The target is an N-acetyltransferase from Enterococcus.

Target sequence: MAFVEEKNRFIAMNDAQEVMGEITYSPAGEHLWIIDHTQVNDQFRGQKVGNQLVEHLASEARNRKKKILPLCPFAKKITENDFENYQDILH

Starting nanobody, numbered sequentially along the chain: QVQLVESGGGLVQAGGSLRLSCAASGFTFPIDVVHWYRQAPGKEREWVAAIIISLDETHYADSVKGRFTISRDNAKNTVYLQMNSLKPEDTAVYYCNVKAQVSYTRSEDYWGQGTQVTVSA

Structure prediction before any mutation:
């Protein structure tokens, strides 16, 4: 699974270059990313694509010294269920 | 159906003030974040400010900090952008944007049609 960055989004792709899902965010100032959308294409459900999208966005936020605020309910649940992994960057 | 309507734009002299309104109607799901964006002719749309209702927080672009204030009316689905000490570079069409969760995994973007703000030297 590979990730492609576009303006304010990350796209998950498989080795066949099929889009598996995406996560979008809205910058709010210099230090905050608001996670507003997490979508997994139906044919790839059950493969933890959504979890990996949230993990990738979080990794990129850390590298850029951003906090994250998951307003998308899916992302909110993932970060709450694995709070120890995300607590350093949760707003 | 679902509508976002901006109002309050106009022509103002540099140093003046305007208050923009973003009125939301027809939403059947909670609105938690409202953004203001602006777009000057020939430029990309830029983020201006956000209110995060659940946290009672406001955030601003550096270019507008100290001059603009975002607020909301608790009794209405209306968000305001108070713009003070306006400069010619603030001239743009101002848009409000609402992201609303329509399902557990999906949100949708809603945009108003914009309101023109023109600041003369």
């Amino acid at each position: 699974m590979a990730f492609v960055e576009e303006k304010n989004r990350f796209i998950a792709m498989n080795d066949a270059q099929e889009v598996m899902g995406e996560i979008t965010y809205s910058p709010a100032g210099e230090h905050l990313w608001i996670i507003d959308h997490t979508q997994v294409n139906d044919q790839f459900r059950g493969q933890k694509v959504g979890n990996q999208l949230v993990e990738h966005l979080a990794s990129e936020a850390r590298n850029r010294k951003k906090k994250i605020l998951p307003l998308c309910p899916f992302a909110k649940k993932i970060t709450e269920n694995d709070f120890e992994n995300y607590q350093d960057i949760l707003h | 159906q679902v509508q976002l309507v901006e109002s309050g734009g106009g022509l103002v002299q540099a140093g003046g003030s305007l208050r923009l309104s973003c009125a939301a109607s027809g939403f059947t799901f909670p609105i938690d974040v409202v953004h203001w964006y602006r777009q000057a002719p020939g430029k990309e749309r830029e983020w201006v400010a956000a209110i995060i209702i659940s946290l009672d927080e406001t955030h601003y672009a550096d270019s507008v900090k100290g001059r603009f204030t975002i607020s909301r009316d608790n009794a209405k689905n209306t968000v305001y952008l108070q713009m003070n000490s306006l400069k010619p570079e603030d001239t743009a069409v101002y848009y409000c944007n609402v992201k609303a969760q329509v399902s557990y995994t999906r949100s949708e973007d809603y945009w108003g049609q914009g309101t023109q703000v023109t600041v003369s030297a």

None of these binders has been made or tested, so every structure and every effect on binding is a prediction.

If you put alanine in place of the binder's Ser103, in CDR3, predicted binding stays about where it was. The serine only grazes the target's Pro73, and the alanine has no lasting contact. The binder shifts, and its Ile52, Tyr104 and Arg106 lose their packing against the target's Leu69, Pro73 and His37, respectively. The serine hydroxyl seems to contribute little, and the starting sequence remains the baseline.

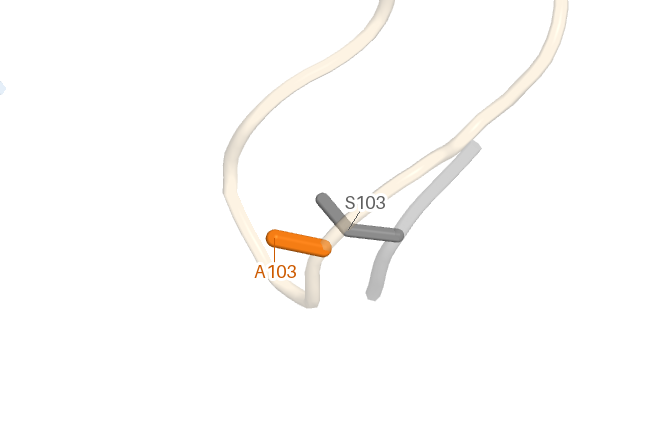
Alanine in place of Ser103, with no target residue near enough to draw; close-ups show the old side chain in gray, the new one in orange and target residues in blue. Each close-up shows one of several predicted models, with close polar atoms joined by dashes; the description keeps to bonds found in a majority of the models.

As far as predicted binding goes, combining arginine in place of Ile52, lysine in place of Glu57 and lysine in place of Ser107 is roughly neutral. The pose, however, is different. In CDR2, Ile52 lay against the target's Ile34 and Leu69, whereas arginine hydrogen-bonds to the backbone of Asp36 and Leu71 and rests on Leu71 and Pro73. Position 57 loses its hydrogen bond to the target's His91. Position 107 trades hydrogen bonds with the target's Asp36 and His37 for backbone ones to Arg9 and Glu22, while still touching His37. The baseline is unchanged.

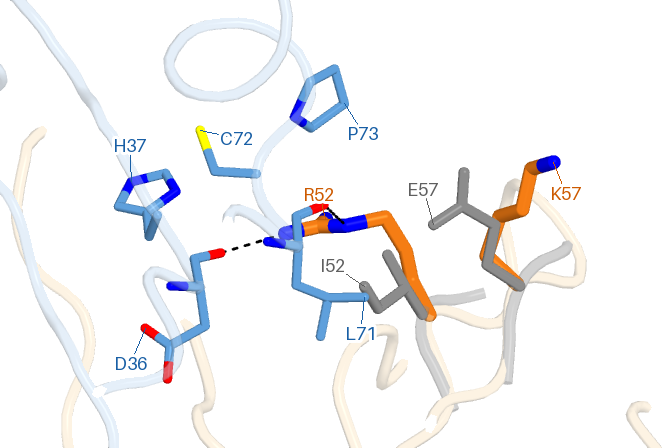
Arginine in place of Ile52 and lysine in place of Glu57, with the old binder laid onto the new pose and target Asp36, His37, Leu71, Cys72 and Pro73 drawn.

Putting serine in place of Lys99 in CDR3 should make binding weaker. The lysine lies against the target's Asp36 and forms a salt bridge with it. Serine has neither the reach nor the charge to do that, which may explain the loss, although this design has no reliable pose to inspect. Lysine stays.

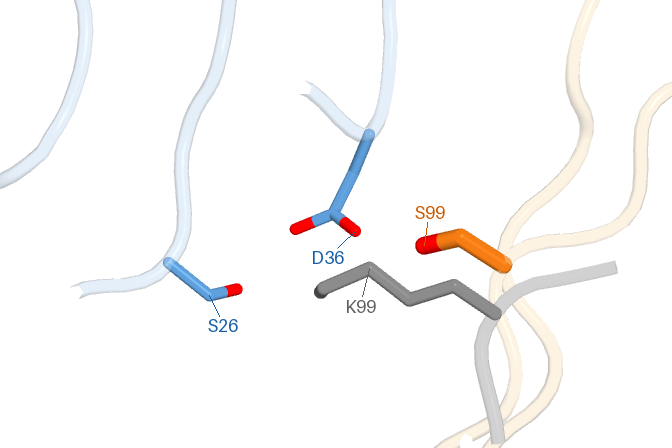
Serine in place of Lys99, with target Ser26 and Asp36.

If you introduce histidine in place of Phe29, proline in place of Ser54 and serine in place of Glu108, predicted binding goes up. These positions, in CDR1, CDR2 and CDR3, have no steady contact with the target before or after. Elsewhere, the binder's Thr105 gains a backbone hydrogen bond to the target's His37. Its Val33 leaves Leu71, its Tyr104 leaves Lys77, and its Glu44 loses a salt bridge with Lys7. The benefit may come through loop shape, but this design alone cannot say which substitution supplies it. All three enter the baseline.

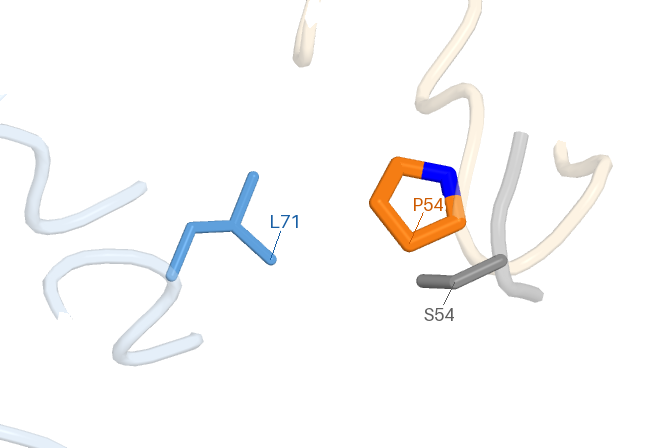
Proline in place of Ser54, with target Leu71.

For modelled binding, threonine in place of Lys99 is detrimental. In this baseline's model the lysine only brushes the target's Ser26 and Asp36, and threonine just brushes Asp36, so the contacts explain little. Still, two short, neutral side chains have now done worse here, which suggests that a long, positive one suits the neighborhood of the acidic Asp36. The baseline keeps lysine.

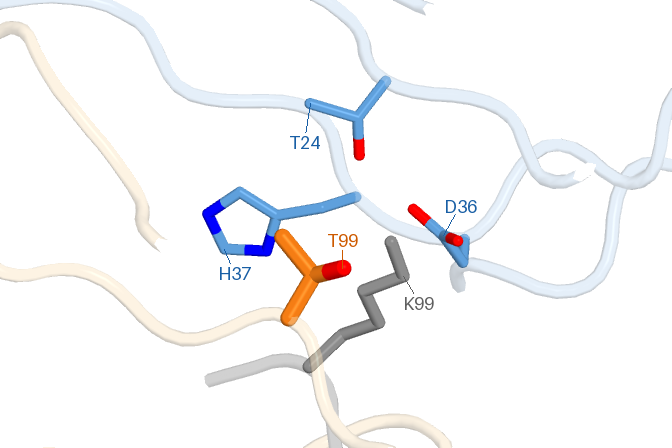
Threonine in place of Lys99, with the old binder laid onto the new pose and target Thr24, Asp36 and His37 drawn.

Using aspartate in place of Glu57 should leave binding about the same. The glutamate hydrogen-bonds to the target's His91. The shorter aspartate keeps the negative charge and, in a different pose, forms a salt bridge with the target's Lys76. One polar interaction seems to stand in for another, and the substitution is not carried forward.

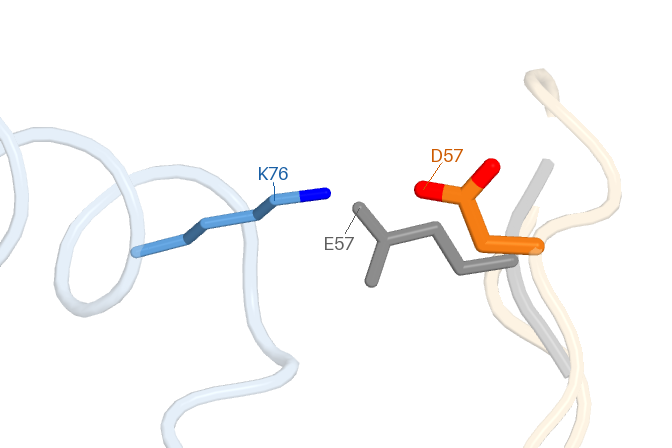
Aspartate in place of Glu57, with the old binder laid onto the new pose and target Lys76 drawn.

If you put alanine in place of Val33 in CDR1, predicted binding goes down. Valine's branched side chain sits against the target's Ile34, while alanine only skims Leu71. The binder's Lys99 picks up a hydrogen bond to the target's Ser26, but that apparently does not repay the lost hydrophobic contact. Valine is retained.

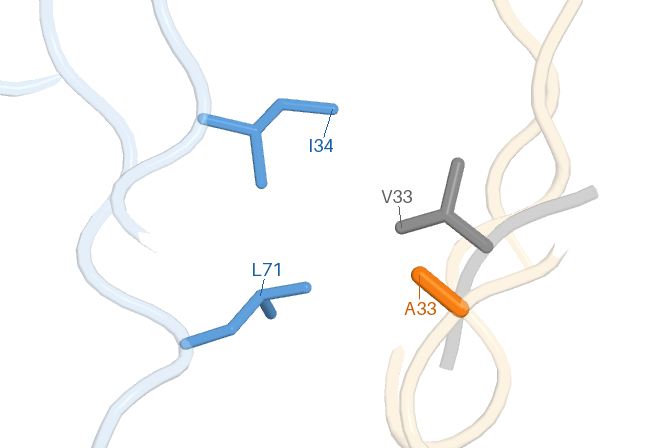
Alanine in place of Val33, with target Ile34 and Leu71.

As far as computed binding goes, arginine in place of the binder's Pro30 is beneficial. Neither residue holds a steady contact from this CDR1 position, and the binder's Thr105 loses its backbone hydrogen bond to the target's His37, so the contacts do not explain the gain. Removing proline's backbone constraint could help the loop settle, or the added charge could matter. Arg30 joins the baseline.

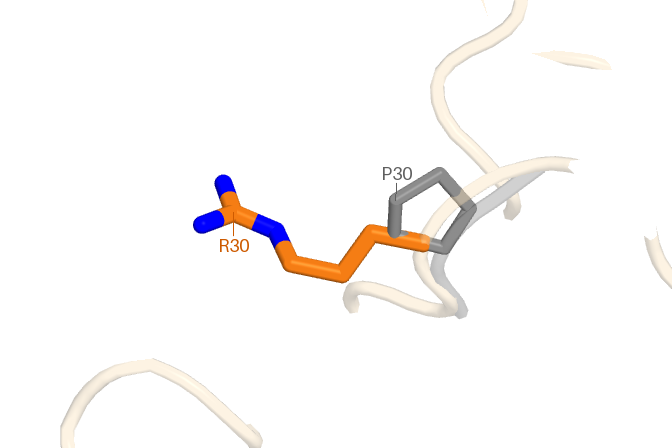
Arginine in place of Pro30, with no target residue near enough to draw.

Adding histidine in place of Gln101, leucine in place of Tyr104 and valine in place of Ser107 should make binding much weaker. In the baseline, Gln101 rests on the target's Pro73, Tyr104 covers Pro73 and Phe74 and shares a backbone hydrogen bond with Phe74, and Ser107 hydrogen-bonds to the backbone of Asp36. After a shift in pose, the histidine only grazes the target's His37, the leucine has no stable partner, and the valine touches His37 and makes a backbone hydrogen bond to Arg9. The binder's Thr105 and Arg106 lose contacts too. Much of CDR3's grip is disrupted, though no single substitution can be blamed, and none is kept.

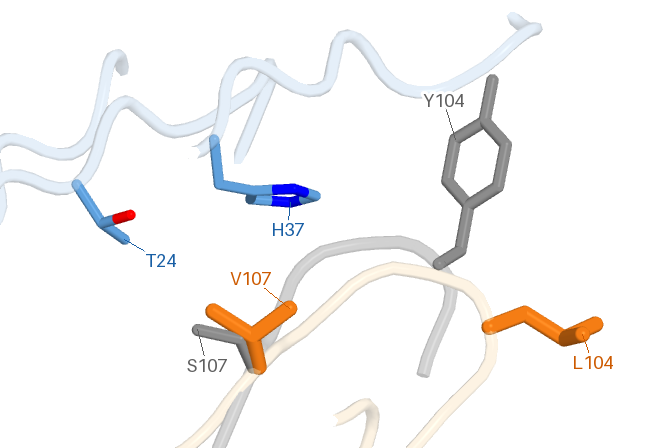
Valine in place of Ser107 and leucine in place of Tyr104, with the old binder laid onto the new pose and target Thr24 and His37 drawn.

If you put phenylalanine in place of His59 in CDR2, binding is expected to fall. Histidine lies against the target's Leu32, and phenylalanine touches Ala28 and His91 as well. More contact is not necessarily a better fit: this spot may prefer a smaller, more polar ring. Histidine stays.

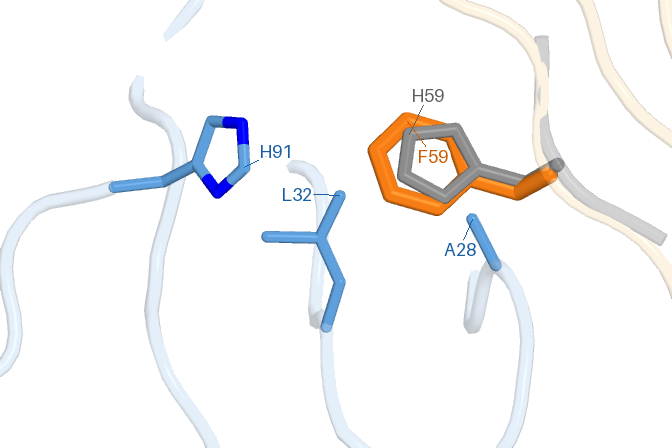
Phenylalanine in place of His59, with target Ala28, Leu32 and His91.

For predicted binding, glutamate in place of the binder's Asp32 is strongly detrimental. This CDR1 aspartate sits against the target's Leu71, which glutamate scarcely reaches. The binder's Ser107 also stops packing against the target's Asp36, while its Glu44, Glu57 and Lys99 gain contacts with Lys7, His91 and Asp36, respectively. Because the charge is unchanged, the large cost of one extra methylene points to a strict geometric requirement. The baseline keeps aspartate.

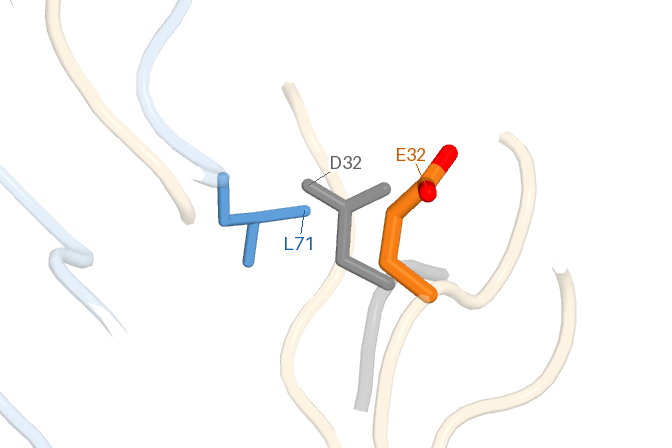
Glutamate in place of Asp32, with target Leu71.

Putting glutamate in place of Ser108, which restores the starting residue, should make binding tighter. Neither side chain has a steady target contact, so the interface offers no direct explanation. The result does suggest that the earlier triple substitution gained in spite of Ser108. Glu108 goes into the baseline.

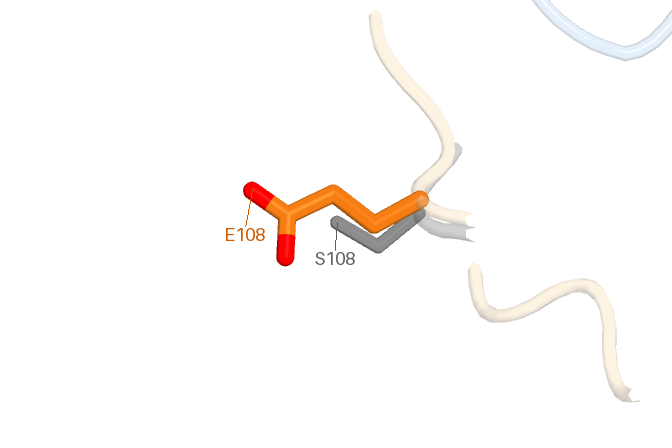
Glutamate in place of Ser108, with no target residue near enough to draw.

If you put serine in place of Pro54, again restoring a starting residue, predicted binding drops. Both only graze the target's Leu71. With serine, however, the binder's Asp32 comes off Leu71, and its His35 loses its hydrogen bond and packing with the target's Ser26. Proline probably stiffens CDR2 in a way that helps seat the binder. This design isolates its benefit, and Pro54 stays.

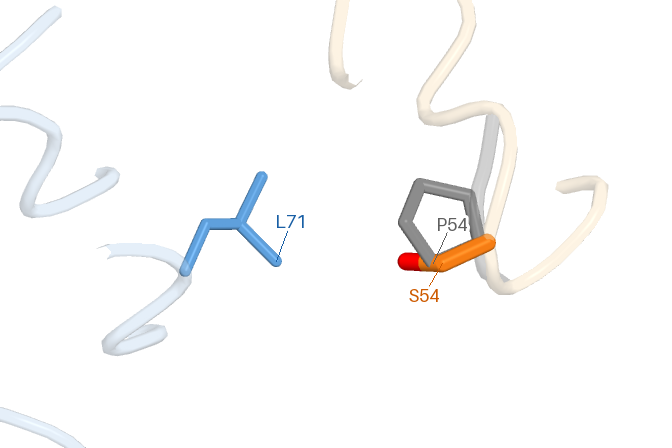
Serine in place of Pro54, with target Leu71.

As far as modelled binding goes, combining serine in place of Asp32, aspartate in place of Glu57 and glutamine in place of Tyr104 is very detrimental. The binder takes a different pose. Position 32 leaves the target's Leu71 and only brushes His37, and position 57 loses His91. Position 104 abandons Pro73 and Phe74 to touch the target's Asn41 and hydrogen-bond to the backbone of Asp42. Since Asp57 alone was neutral in an earlier baseline, the other two are likelier causes, but they cannot be separated. The baseline stands.

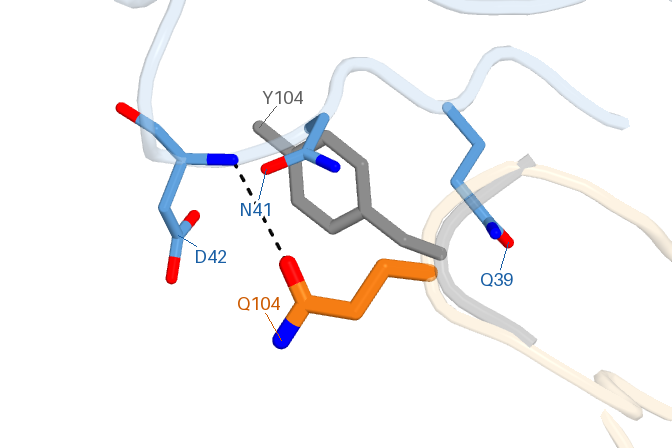
Glutamine in place of Tyr104, with the old binder laid onto the new pose and target Gln39, Asn41 and Asp42 drawn.

Adding phenylalanine in place of Arg30, threonine in place of Glu57 and tyrosine in place of Gln101 should make binding far weaker. In the baseline, Arg30 lightly touches the target's Leu71 and Pro73, Glu57 hydrogen-bonds to His91, and Gln101 rests on Pro73. No trustworthy pose emerges for the new design. Two added aromatic rings might crowd the area around Pro73, but that is conjecture. None of the three is adopted.

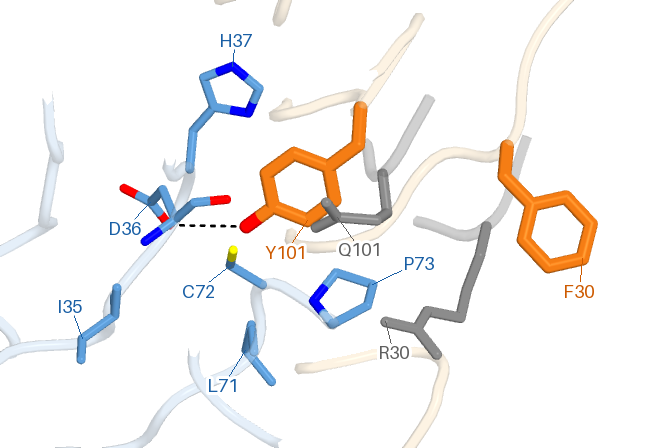
Tyrosine in place of Gln101 and phenylalanine in place of Arg30, with target Ile35, Asp36, His37, Leu71, Cys72 and Pro73.

If you introduce leucine in place of Asp32, aspartate in place of Pro54 and arginine in place of Gln101, predicted binding falls sharply. Arginine keeps glutamine's contact with the target's Pro73, but leucine only skims Leu71, and position 54 loses its light touch there. The binder's Val33 leaves the target's Ile34, while its Ile52, His59 and Lys99 gain packing on Leu71, Leu32 and Asp36. Replacing Asp32 or Pro54 has already been costly alone, so either could contribute here. The baseline does not change.

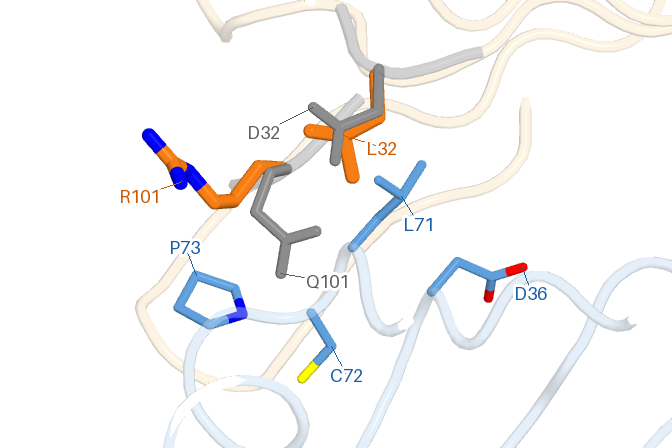
Arginine in place of Gln101 and leucine in place of Asp32, with target Asp36, Leu71, Cys72 and Pro73.

For computed binding, tyrosine in place of Asp32 is strongly detrimental. Tyrosine keeps the contact with the target's Leu71, touches Asp36 and hydrogen-bonds to its backbone. Around it, the binder's Val33 moves from Ile34 to Leu71, Ile52 also meets Leu71, Glu44 pairs with Lys7, and Ser107 stops packing against Asp36, as it did with Glu32. The larger side chain seems to disturb its neighbors' fit, so aspartate stays.

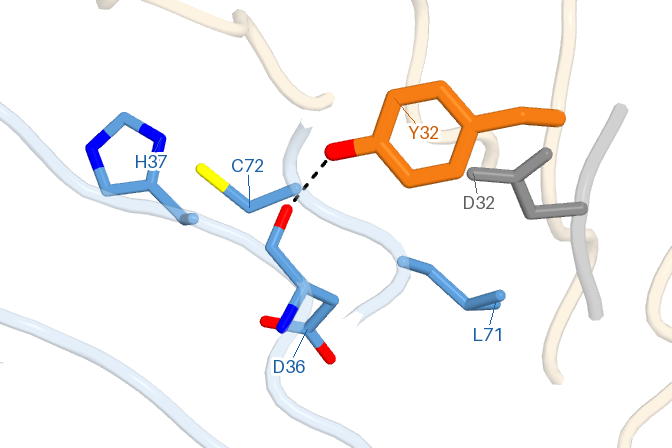
Tyrosine in place of Asp32, with target Asp36, His37, Leu71 and Cys72.

The best design overall carries histidine in place of Phe29, arginine in place of Pro30 and proline in place of Ser54. It is predicted to bind far better than the starting nanobody, and its interface is modelled with confidence.

Final sequence: QVQLVESGGGLVQAGGSLRLSCAASGFTHRIDVVHWYRQAPGKEREWVAAIIIPLDETHYADSVKGRFTISRDNAKNTVYLQMNSLKPEDTAVYYCNVKAQVSYTRSEDYWGQGTQVTVSA

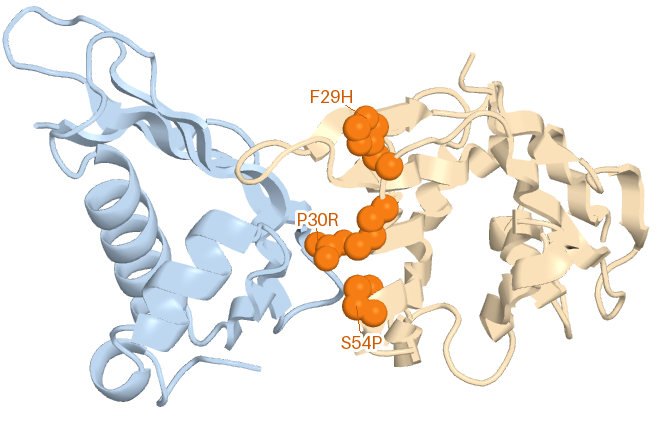
The whole final complex, with the target in pale blue, the binder in pale orange and the side chains that differ from the start as orange spheres.

For this target, the predictions favor a binder that covers the hydrophobic Ile34, Leu69, Leu71, Pro73 and Phe74 and offers polar partners to Ser26 and Asp36. The clearest preferences in the binder are a compact aspartate at 32 against Leu71, a branched hydrophobic valine at 33 against Ile34, and a long, positive lysine at 99 paired with Asp36. The binder's Ile52 and Leu55 add nonpolar contact at Leu69, its Trp47 lies on Ala28 and Gly29, and its His35 hydrogen-bonds to Ser26.

In CDR3, the models favor keeping Gln101 on Pro73, aromatic Tyr104 on Pro73 and Phe74, and Thr105, Arg106 and Ser107 along the target's strand from Asp36 to Gln39, although none of these was changed alone. They also favor Arg30, Pro54 and Glu108, which hardly touch the target, while His29 was never tested separately. Positions 57 and 103 tolerate conservative substitutions. The predictions argue against enlarging Asp32, trimming Val33, giving position 99 a short neutral side chain, putting phenylalanine at 59, or replacing several of CDR3's contact residues at once.